# Shaping a minibinder against a yippee-like protein

The target is a yippee-like protein from the Pentapetalae group of plants: MGSVVNLEGKIYSCKHCRTHLALSEDIISKSFHTVNGKAYLFNKVVNISVGVHEEKMMMTGMYTVADIFCVGCGSIVGWRYETAHEKAQKYKEGKSVLQRIKISGPDGSNYGSDADDA

The starting design is a helical minibinder of 82 residues: GIPVKKLDKLLKSVATHSESAKPTAKQFAKIIRGMAKDHGFSKKDRRQLARVARKAHRRYYAKGKSLAETLAGIREEIIREN

Structure prediction before any mutation:
């Protein structure tokens, strides 16, 4: 429960319901790529609920992660790294990945299909 | 051919910023192709990278080898094709 947080600035929003999720200033990296296309690592996200913690072997190593969901519509928008086993990946702990196809940027940009020029 | 310095920059980024739980060869190649687009690789070179990535996944990653070993396999094959 609790009210939806309203952010000010350069806002990334849920594509489906436009709930505010994060600020551009909190981007740690825009360089993430997943099977669903590009993703951004954020230092902080708001208006999300955290799912079940699961231990997963990912490409870059073993992690405990949880899916994160938009509180406005329930859409899965990415995941949060809870723990990272690899030393080189520890900087991800406590940070959240938002899938670009699930969000709209501050300039209104949408990430649809990443068809990559087939 | 693909410049080795540009390739090494890409593979370093893959080792850090590529994320999927147990990707298939197709999914692995798709991630590398997408990342190569961000690194400014041509469409032709991205197709080469995707093909080589798919083969390396089957040869190394699917057989239990590390991501690092798989990426080294990609590097070797690209250099060989240059």

The site takes in a target loop around Phe32, His33 and Val35, a stretch from Met58 to Thr60, the aromatic residues Tyr63, Trp79 and Tyr81, and a helical patch with Gln89, Tyr91 and Lys92. The binder meets it mainly with the end of helix 1, the following loop and one face of helix 2.

Every structure here, and every gain, loss or tie, is a computational estimate rather than a measurement. Each round tests one substitution in the binder against the best design so far.

## The Met59 contact and the rim

Is Pro23Leu likely to be harmful to binding? Yes, likely very harmful. The binder's Pro23 rests against target Met59, and with leucine the complex can no longer be modelled reliably. Both side chains are nonpolar, but proline's ring also restricts the backbone, so it may be holding the loop in a shape that fits the target. Proline stays.

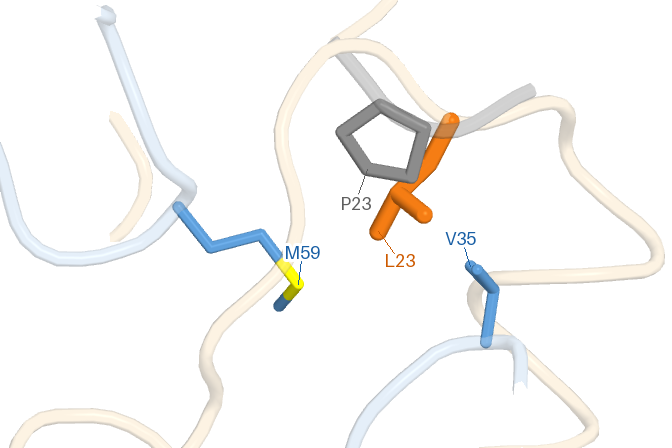
Pro23Leu near target Val35 and Met59, with the old side chain in gray, the new one in orange and target residues in blue, as in all the close-ups. In every panel, a dashed line is a polar contact in that particular model; the discussion ignores those that don't recur across predictions.

Does the His17Gln variant lose affinity for the target? No, predicted affinity is preserved. Like histidine, glutamine lies against target Ser31 and Phe32 and keeps the backbone hydrogen bond with target His33. It adds a hydrogen bond to target Ser29, while binder Lys37 gains a salt bridge with target Asp117. These extras bring no clear benefit, so histidine is kept.

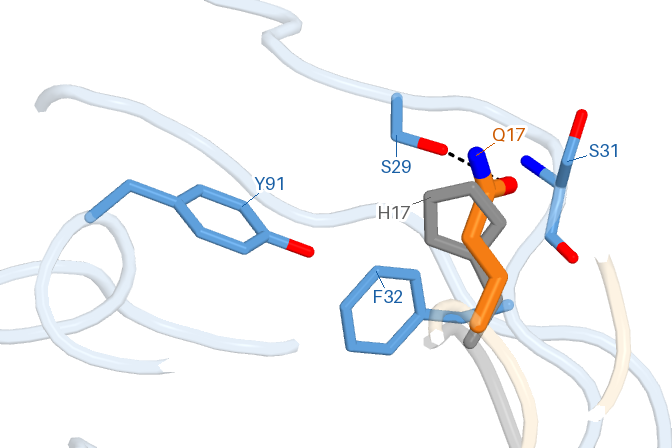
His17Gln with target Ser29, Ser31, Phe32 and Tyr91.

Is Lys43Phe a gain-of-affinity substitution? No, computed affinity is about unchanged. Binder Lys43, in helix 3, has no lasting contact with the target, and phenylalanine only grazes Asp117 and Ala118 at the target's tip. Binder Glu19 loses its packing against target Met58 and Tyr81, at no evident cost. The ring seems to find little to bury itself against and is not adopted.

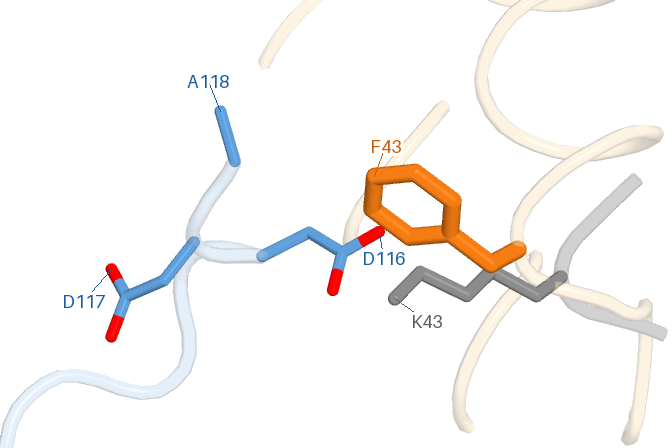
Lys43Phe with target Asp116, Asp117 and Ala118.

After Lys43Asn, does the binder attach to the target better than before? No, it is modelled to attach about as before. Asparagine makes no persistent contact either, and binder Glu19 again loses its packing with target Tyr81. With charged, aromatic and small polar residues faring alike, position 43 appears to lie outside the working interface. Lysine remains.

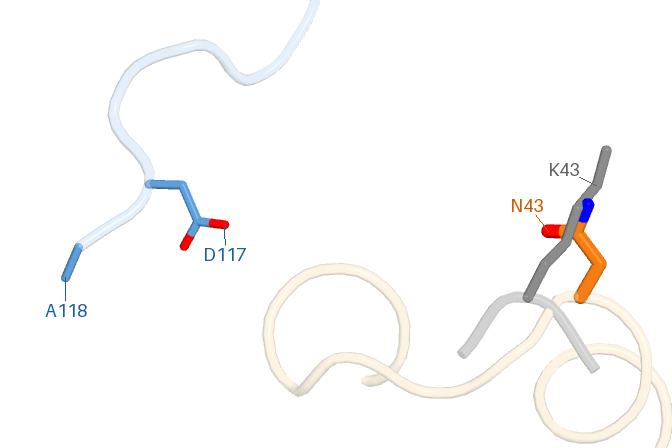
Lys43Asn with target Asp117 and Ala118.

Any binding penalty from Tyr61Leu? None is predicted, and no bonus either. The binder's Tyr61, also in helix 3, just brushes target Met58 and Met59, and leucine lets even that contact lapse. So faint a touch probably contributes little. The starting design remains the best so far.

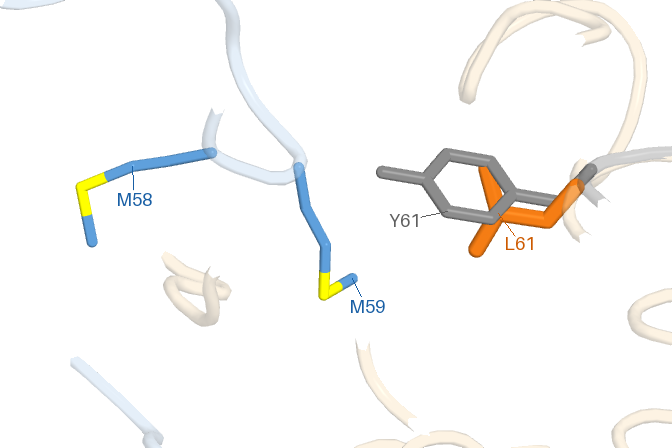
Tyr61Leu with target Met58 and Met59.

## Helix 2 beside Val35

Is Lys30Tyr likely to be harmful to binding? No, likely beneficial. Binder Lys30 donates a hydrogen bond to the backbone of target Val35, whereas tyrosine lies against Val35 and Gly37. Glycine has no side chain, which leaves room for a flat ring to approach the loop. That broad contact is plausibly worth more than a hydrogen bond from a flexible lysine, which water can readily replace. Tyr30 is carried forward.

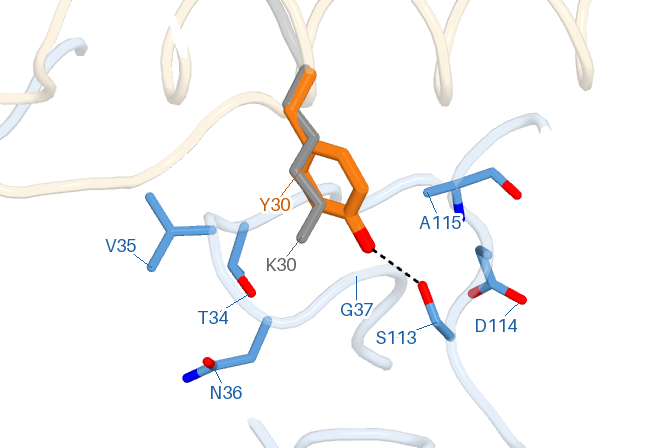
Lys30Tyr with target Thr34 through Gly37 and Ser113 through Ala115.

## The binder's loop between His33 and Met59

Does the Glu19Asp variant lose affinity for the target? Yes, predicted affinity is lost. The binder's Glu19 nestles among target Phe32, Met58, Thr60, Trp79 and Tyr81. It hydrogen bonds to Thr60 and Tyr81, forms a salt bridge with Lys92, and pairs its backbone with His33.

Aspartate, one carbon shorter, keeps those polar links and adds a hydrogen bond to target Tyr63, but no longer packs against Phe32, Trp79 or Tyr81. Nearby, binder Thr16 loses its hydrogen bond to target Lys92, and binder Ser20 its packing with target Met59. The charge alone seems insufficient without glutamate's reach, and Glu19 stays.

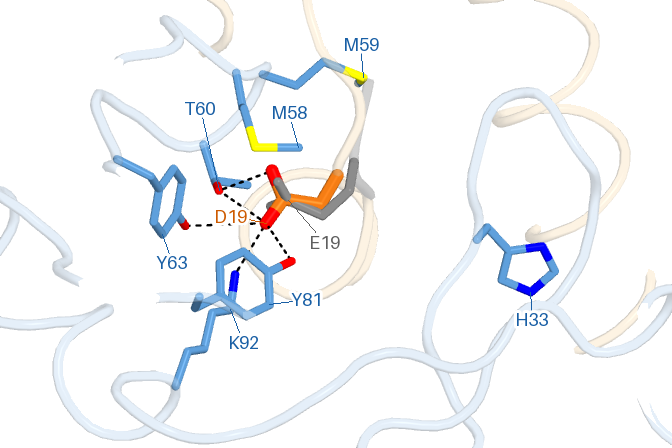
Glu19Asp with target His33, Met58, Thr60, Tyr63, Tyr81 and Lys92.

Is Glu19Leu a gain-of-affinity substitution? No, it is expected to reduce affinity sharply, and no dependable bound structure emerges. Leucine might seem suited to a pocket lined with aromatic rings, but it can neither accept hydrogen bonds from target Thr60 and Tyr81 nor balance the charge of target Lys92. Leaving those groups unpartnered probably explains the loss, and the substitution is dropped.

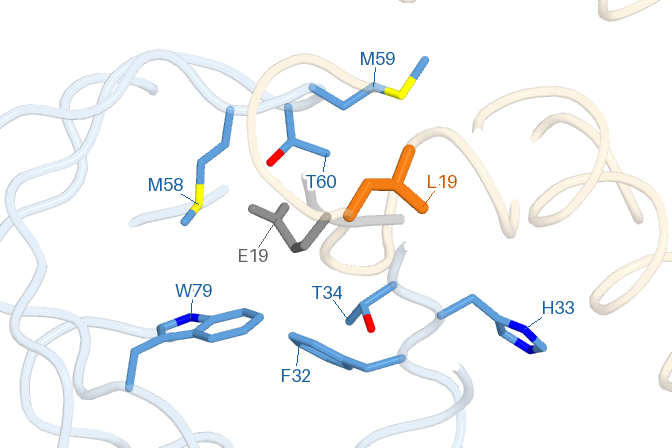
Glu19Leu with target Phe32, His33, Thr34, Met58, Thr60 and Trp79.

Does Ser20Thr make the binder attach better than before? No, it is predicted to attach far less well. Binder Ser20 sits against target Met59, and their backbones share a hydrogen bond. Threonine keeps both interactions and also touches target Val35, so the contacts alone do not explain the drop. Its branch next to the backbone may crowd the space or strain the loop. Threonine is set aside.

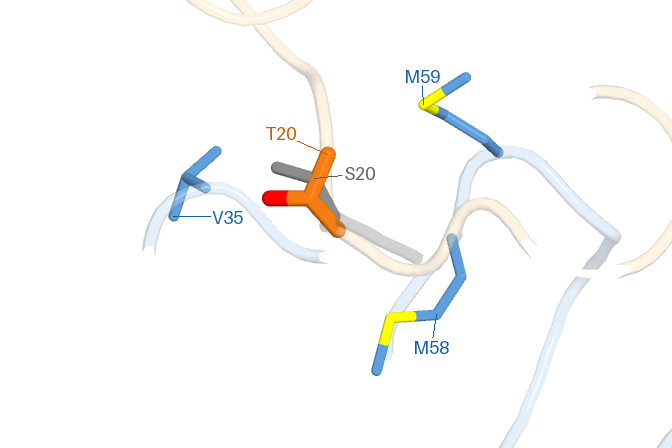
Ser20Thr with target Val35, Met58 and Met59.

Any binding penalty from Glu19Gln? Yes, a large predicted penalty, with no trustworthy placement of the binder on the target. Glutamine has almost the same shape as glutamate and can still hydrogen bond, but it is neutral and cannot form the salt bridge with target Lys92. Taken with aspartate and leucine, this suggests that the pocket needs both length and negative charge. Glutamate is retained.

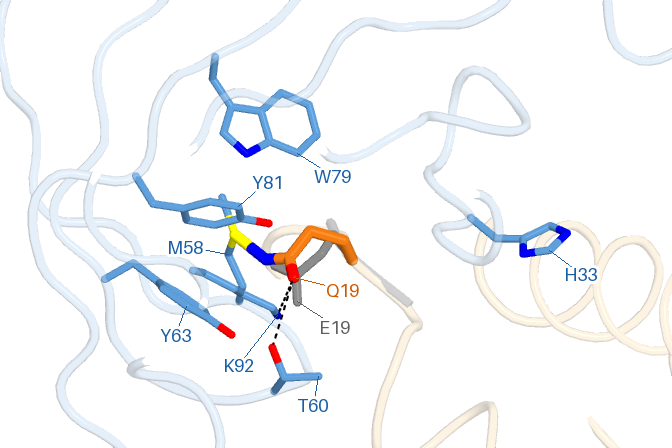
Glu19Gln with target His33, Met58, Thr60, Tyr63, Trp79, Tyr81 and Lys92.

Is Ser20Ala likely to be harmful to binding? No, likely beneficial. Alanine keeps the backbone hydrogen bond and the packing with target Met59, and its neighbor on the binder, Glu19, gains a hydrogen bond to target Tyr63. Serine's hydroxyl had no hydrogen-bond partner on the target, so removing it may ease burial against methionine. The threonine result also fits a preference for something small and nonpolar. Ala20 joins Tyr30 in the best design so far.

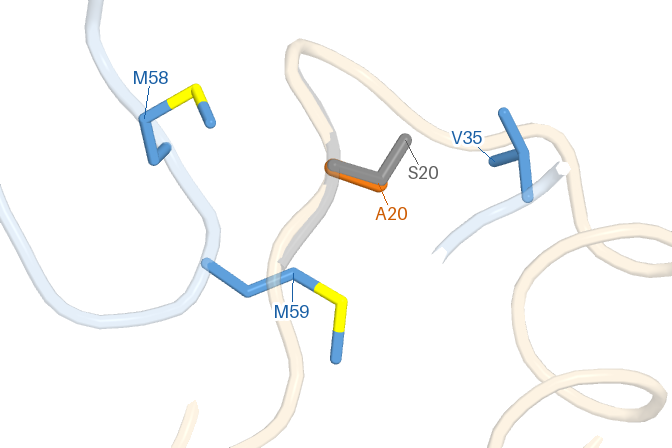
Ser20Ala with target Val35, Met58 and Met59.

## The polar contacts around His33 and Lys92

Does the Asp38Asn variant lose affinity for the target? Yes, computed affinity falls. The binder's Asp38, in helix 2, hydrogen bonds to target His33 and forms a salt bridge with target Lys38. Asparagine keeps the hydrogen bond but gives up the bridge, which is the likeliest cause. Binder Glu19 also shifts, gaining packing with target Tyr81 while losing target Phe32 and Tyr63. Aspartate stays.

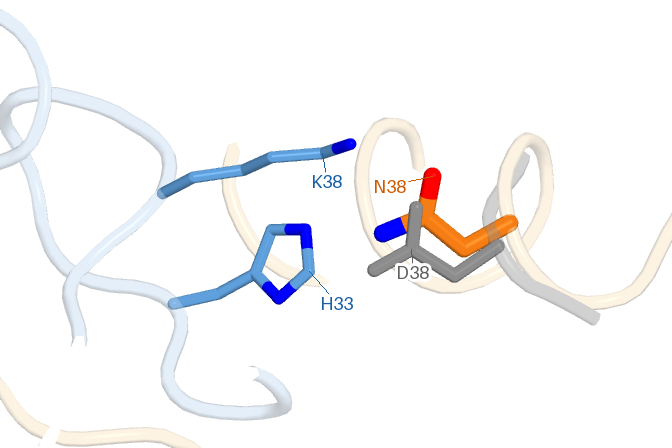
Asp38Asn with target His33 and Lys38.

With Ala20 in place, is Glu19Asp a gain-of-affinity substitution? No, it greatly reduces predicted affinity. Aspartate still reaches target Thr60, Tyr81 and Lys92, but loses the packing against Phe32 and Trp79 and the hydrogen bond to Tyr63. The shorter side chain again appears to underfill the pocket, and it is not taken up.

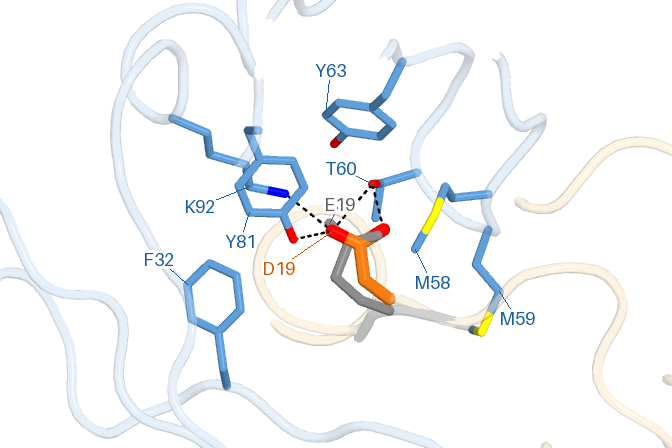
Glu19Asp with target Phe32, Met58, Thr60, Tyr63, Tyr81 and Lys92.

Does His17Gln make the design with Ala20 and Tyr30 attach better? No, it is expected to attach about as before. Glutamine repeats its hydrogen bond to target Ser29 and preserves histidine's contacts with target Ser31, Phe32 and His33, while binder Glu19 regains packing with target Tyr81. An exposed hydrogen bond often just replaces one with water, which could explain the tie. His17 remains.

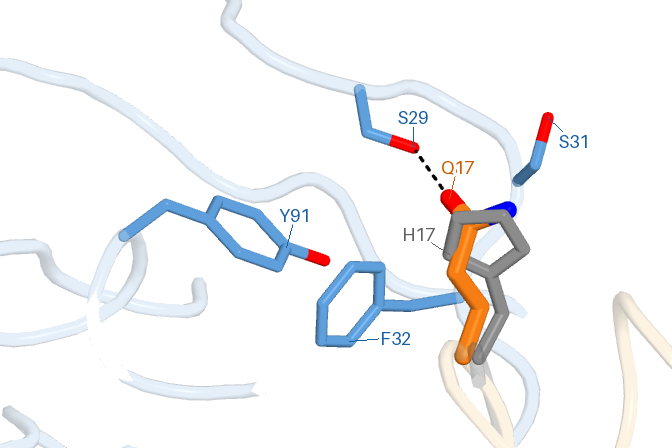
His17Gln with target Ser29, Ser31, Phe32 and Tyr91.

Any binding penalty from Ala15Ser? None; the prediction is a bonus. In the best design so far, binder Ala15, near the end of helix 1, only skims target Thr60 and Gln89. With serine, the residue's backbone hydrogen bonds to Gln89. Alanine made that same bond in the starting design, so serine may be steadying the local backbone geometry, though the contacts leave the reason uncertain. Ser15 is carried forward.

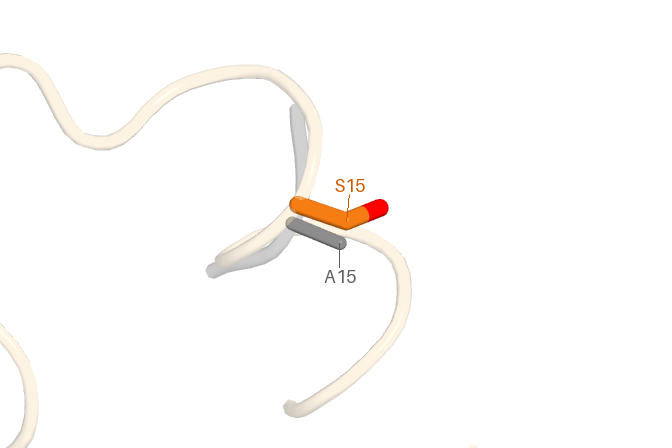
Ala15Ser, with no target residue near enough to be drawn.

Alongside Ser15, is Glu19Asp likely to be harmful to binding? Yes, likely very harmful. Aspartate keeps glutamate's hydrogen bonds and salt bridge and adds a bond to the backbone of target Thr60, yet loses the packing with target Phe32, Trp79 and Tyr81.

The surroundings adjust too. Binder Thr16 switches its hydrogen bond from target Lys92 to Tyr91, and binder Ser18 leaves target Met59, while binder Ile31 and Leu67 pick up target Met59 and Thr60, respectively. Lost contact with Phe32 and Trp79 is common to every aspartate round, making it a plausible cause. Glu19 is kept.

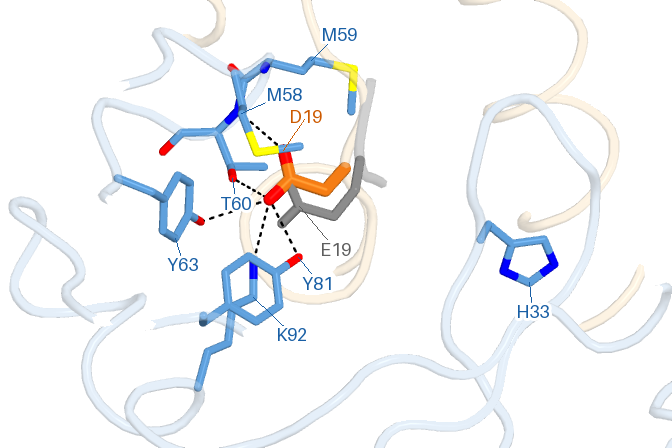
Glu19Asp with target His33, Met58, Thr60, Tyr63, Tyr81 and Lys92.

## The nonpolar face of helix 2 and the His33 loop

Does the Ile31Leu variant lose affinity for the target? Yes, the modelled loss is large. Binder Ile31 fits against target His33 and Thr34, and leucine touches both as well as target Met59. However, binder Ser15 loses its hydrogen bond to target Gln89, and binder Glu19 its contact with target Met58. The two side chains are the same size but branch differently, so leucine may nudge the binder out of position. Isoleucine stays.

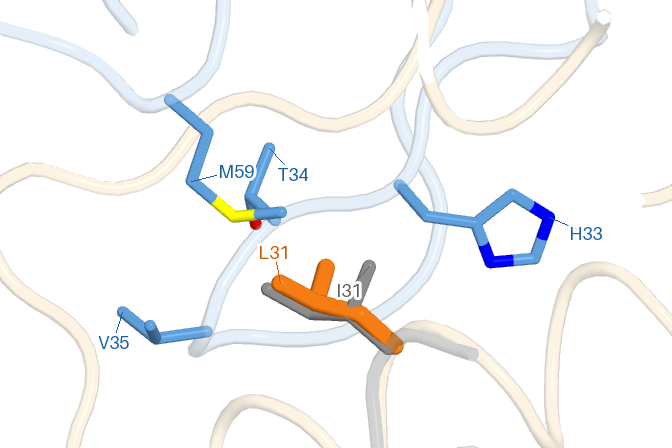
Ile31Leu with target His33, Thr34, Val35 and Met59.

Is Met35Val a gain-of-affinity substitution? No, it lowers predicted affinity. Both methionine and valine at this binder position touch target His33, but with valine, binder Ile31 loses its own contact with that ring. A new salt bridge between binder Arg46 and target Asp116 does not make up the difference. Long, flexible methionine probably covers the histidine better than short, branched valine, which is also less suited to a helix. Met35 is retained.

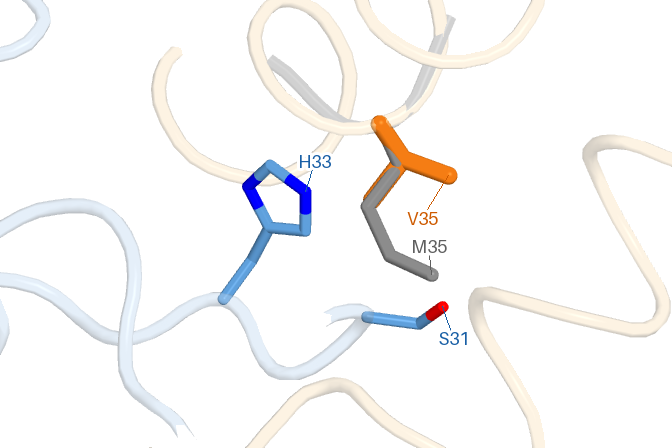
Met35Val with target Ser31 and His33.

With Ser15 present, does His17Gln make the binder attach better than before? No, about as before, by the computed estimate. Glutamine once more adds the hydrogen bond to target Ser29 and keeps the packing with target Ser31 and Phe32. The backbone bond to target His33 survives with either residue and may matter more than the choice between them. Histidine stays.

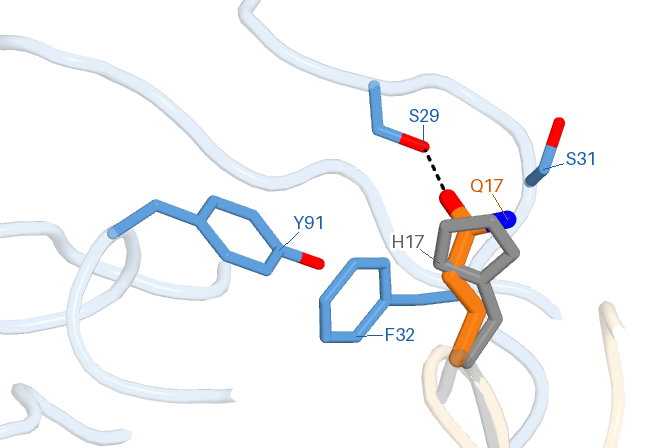
His17Gln with target Ser29, Ser31, Phe32 and Tyr91.

## What this target wants from a binder

The best design overall carries Ala15Ser + Ser20Ala + Lys30Tyr. Its interface is modelled with confidence, and it is predicted to bind far better than the starting design.

Its sequence is: GIPVKKLDKLLKSVSTHSEAAKPTAKQFAYIIRGMAKDHGFSKKDRRQLARVARKAHRRYYAKGKSLAETLAGIREEIIREN

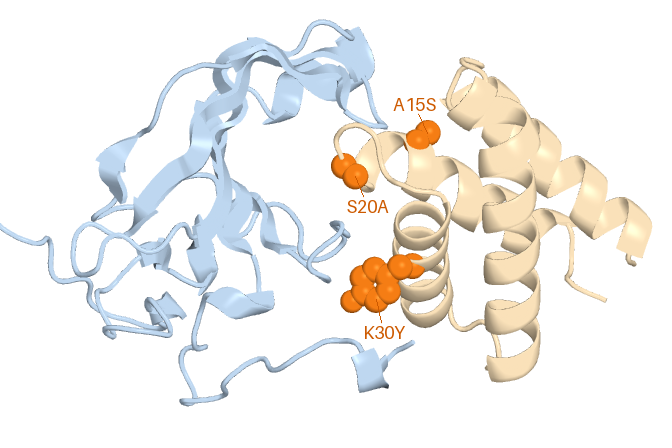
The final complex, with the target in pale blue, the binder in pale orange and the side chains that differ from the start as orange spheres.

The predictions favor a binder anchored by glutamate at position 19, charged to pair with target Lys92 and long enough to meet target Phe32 and Trp79 while hydrogen bonding to Thr60, Tyr63 and Tyr81. Around this anchor, they favor a small alanine at 20 and proline at 23, both against target Met59, and serine at 15 beside target Gln89. Backbone hydrogen bonds tie binder residues 17 and 19 to target His33, and residue 20 to target Met59.

On helix 2, they favor tyrosine at 30 lying over target Val35 and Gly37, isoleucine at 31 and methionine at 35 against target His33, and a negatively charged aspartate at 38 facing target Lys38. Binder positions 17, 43 and 61 tolerate the replacements tried but gain nothing from them.

The changes to avoid, on these predictions, are shortening or neutralizing the binder's Glu19, putting a branched residue at 20, replacing Pro23 with leucine, reshaping the nonpolar side chains at 31 and 35, and removing the charge at 38. An extra contact is a poor guide on its own, since several variants add one and are still expected to bind no better, or much worse.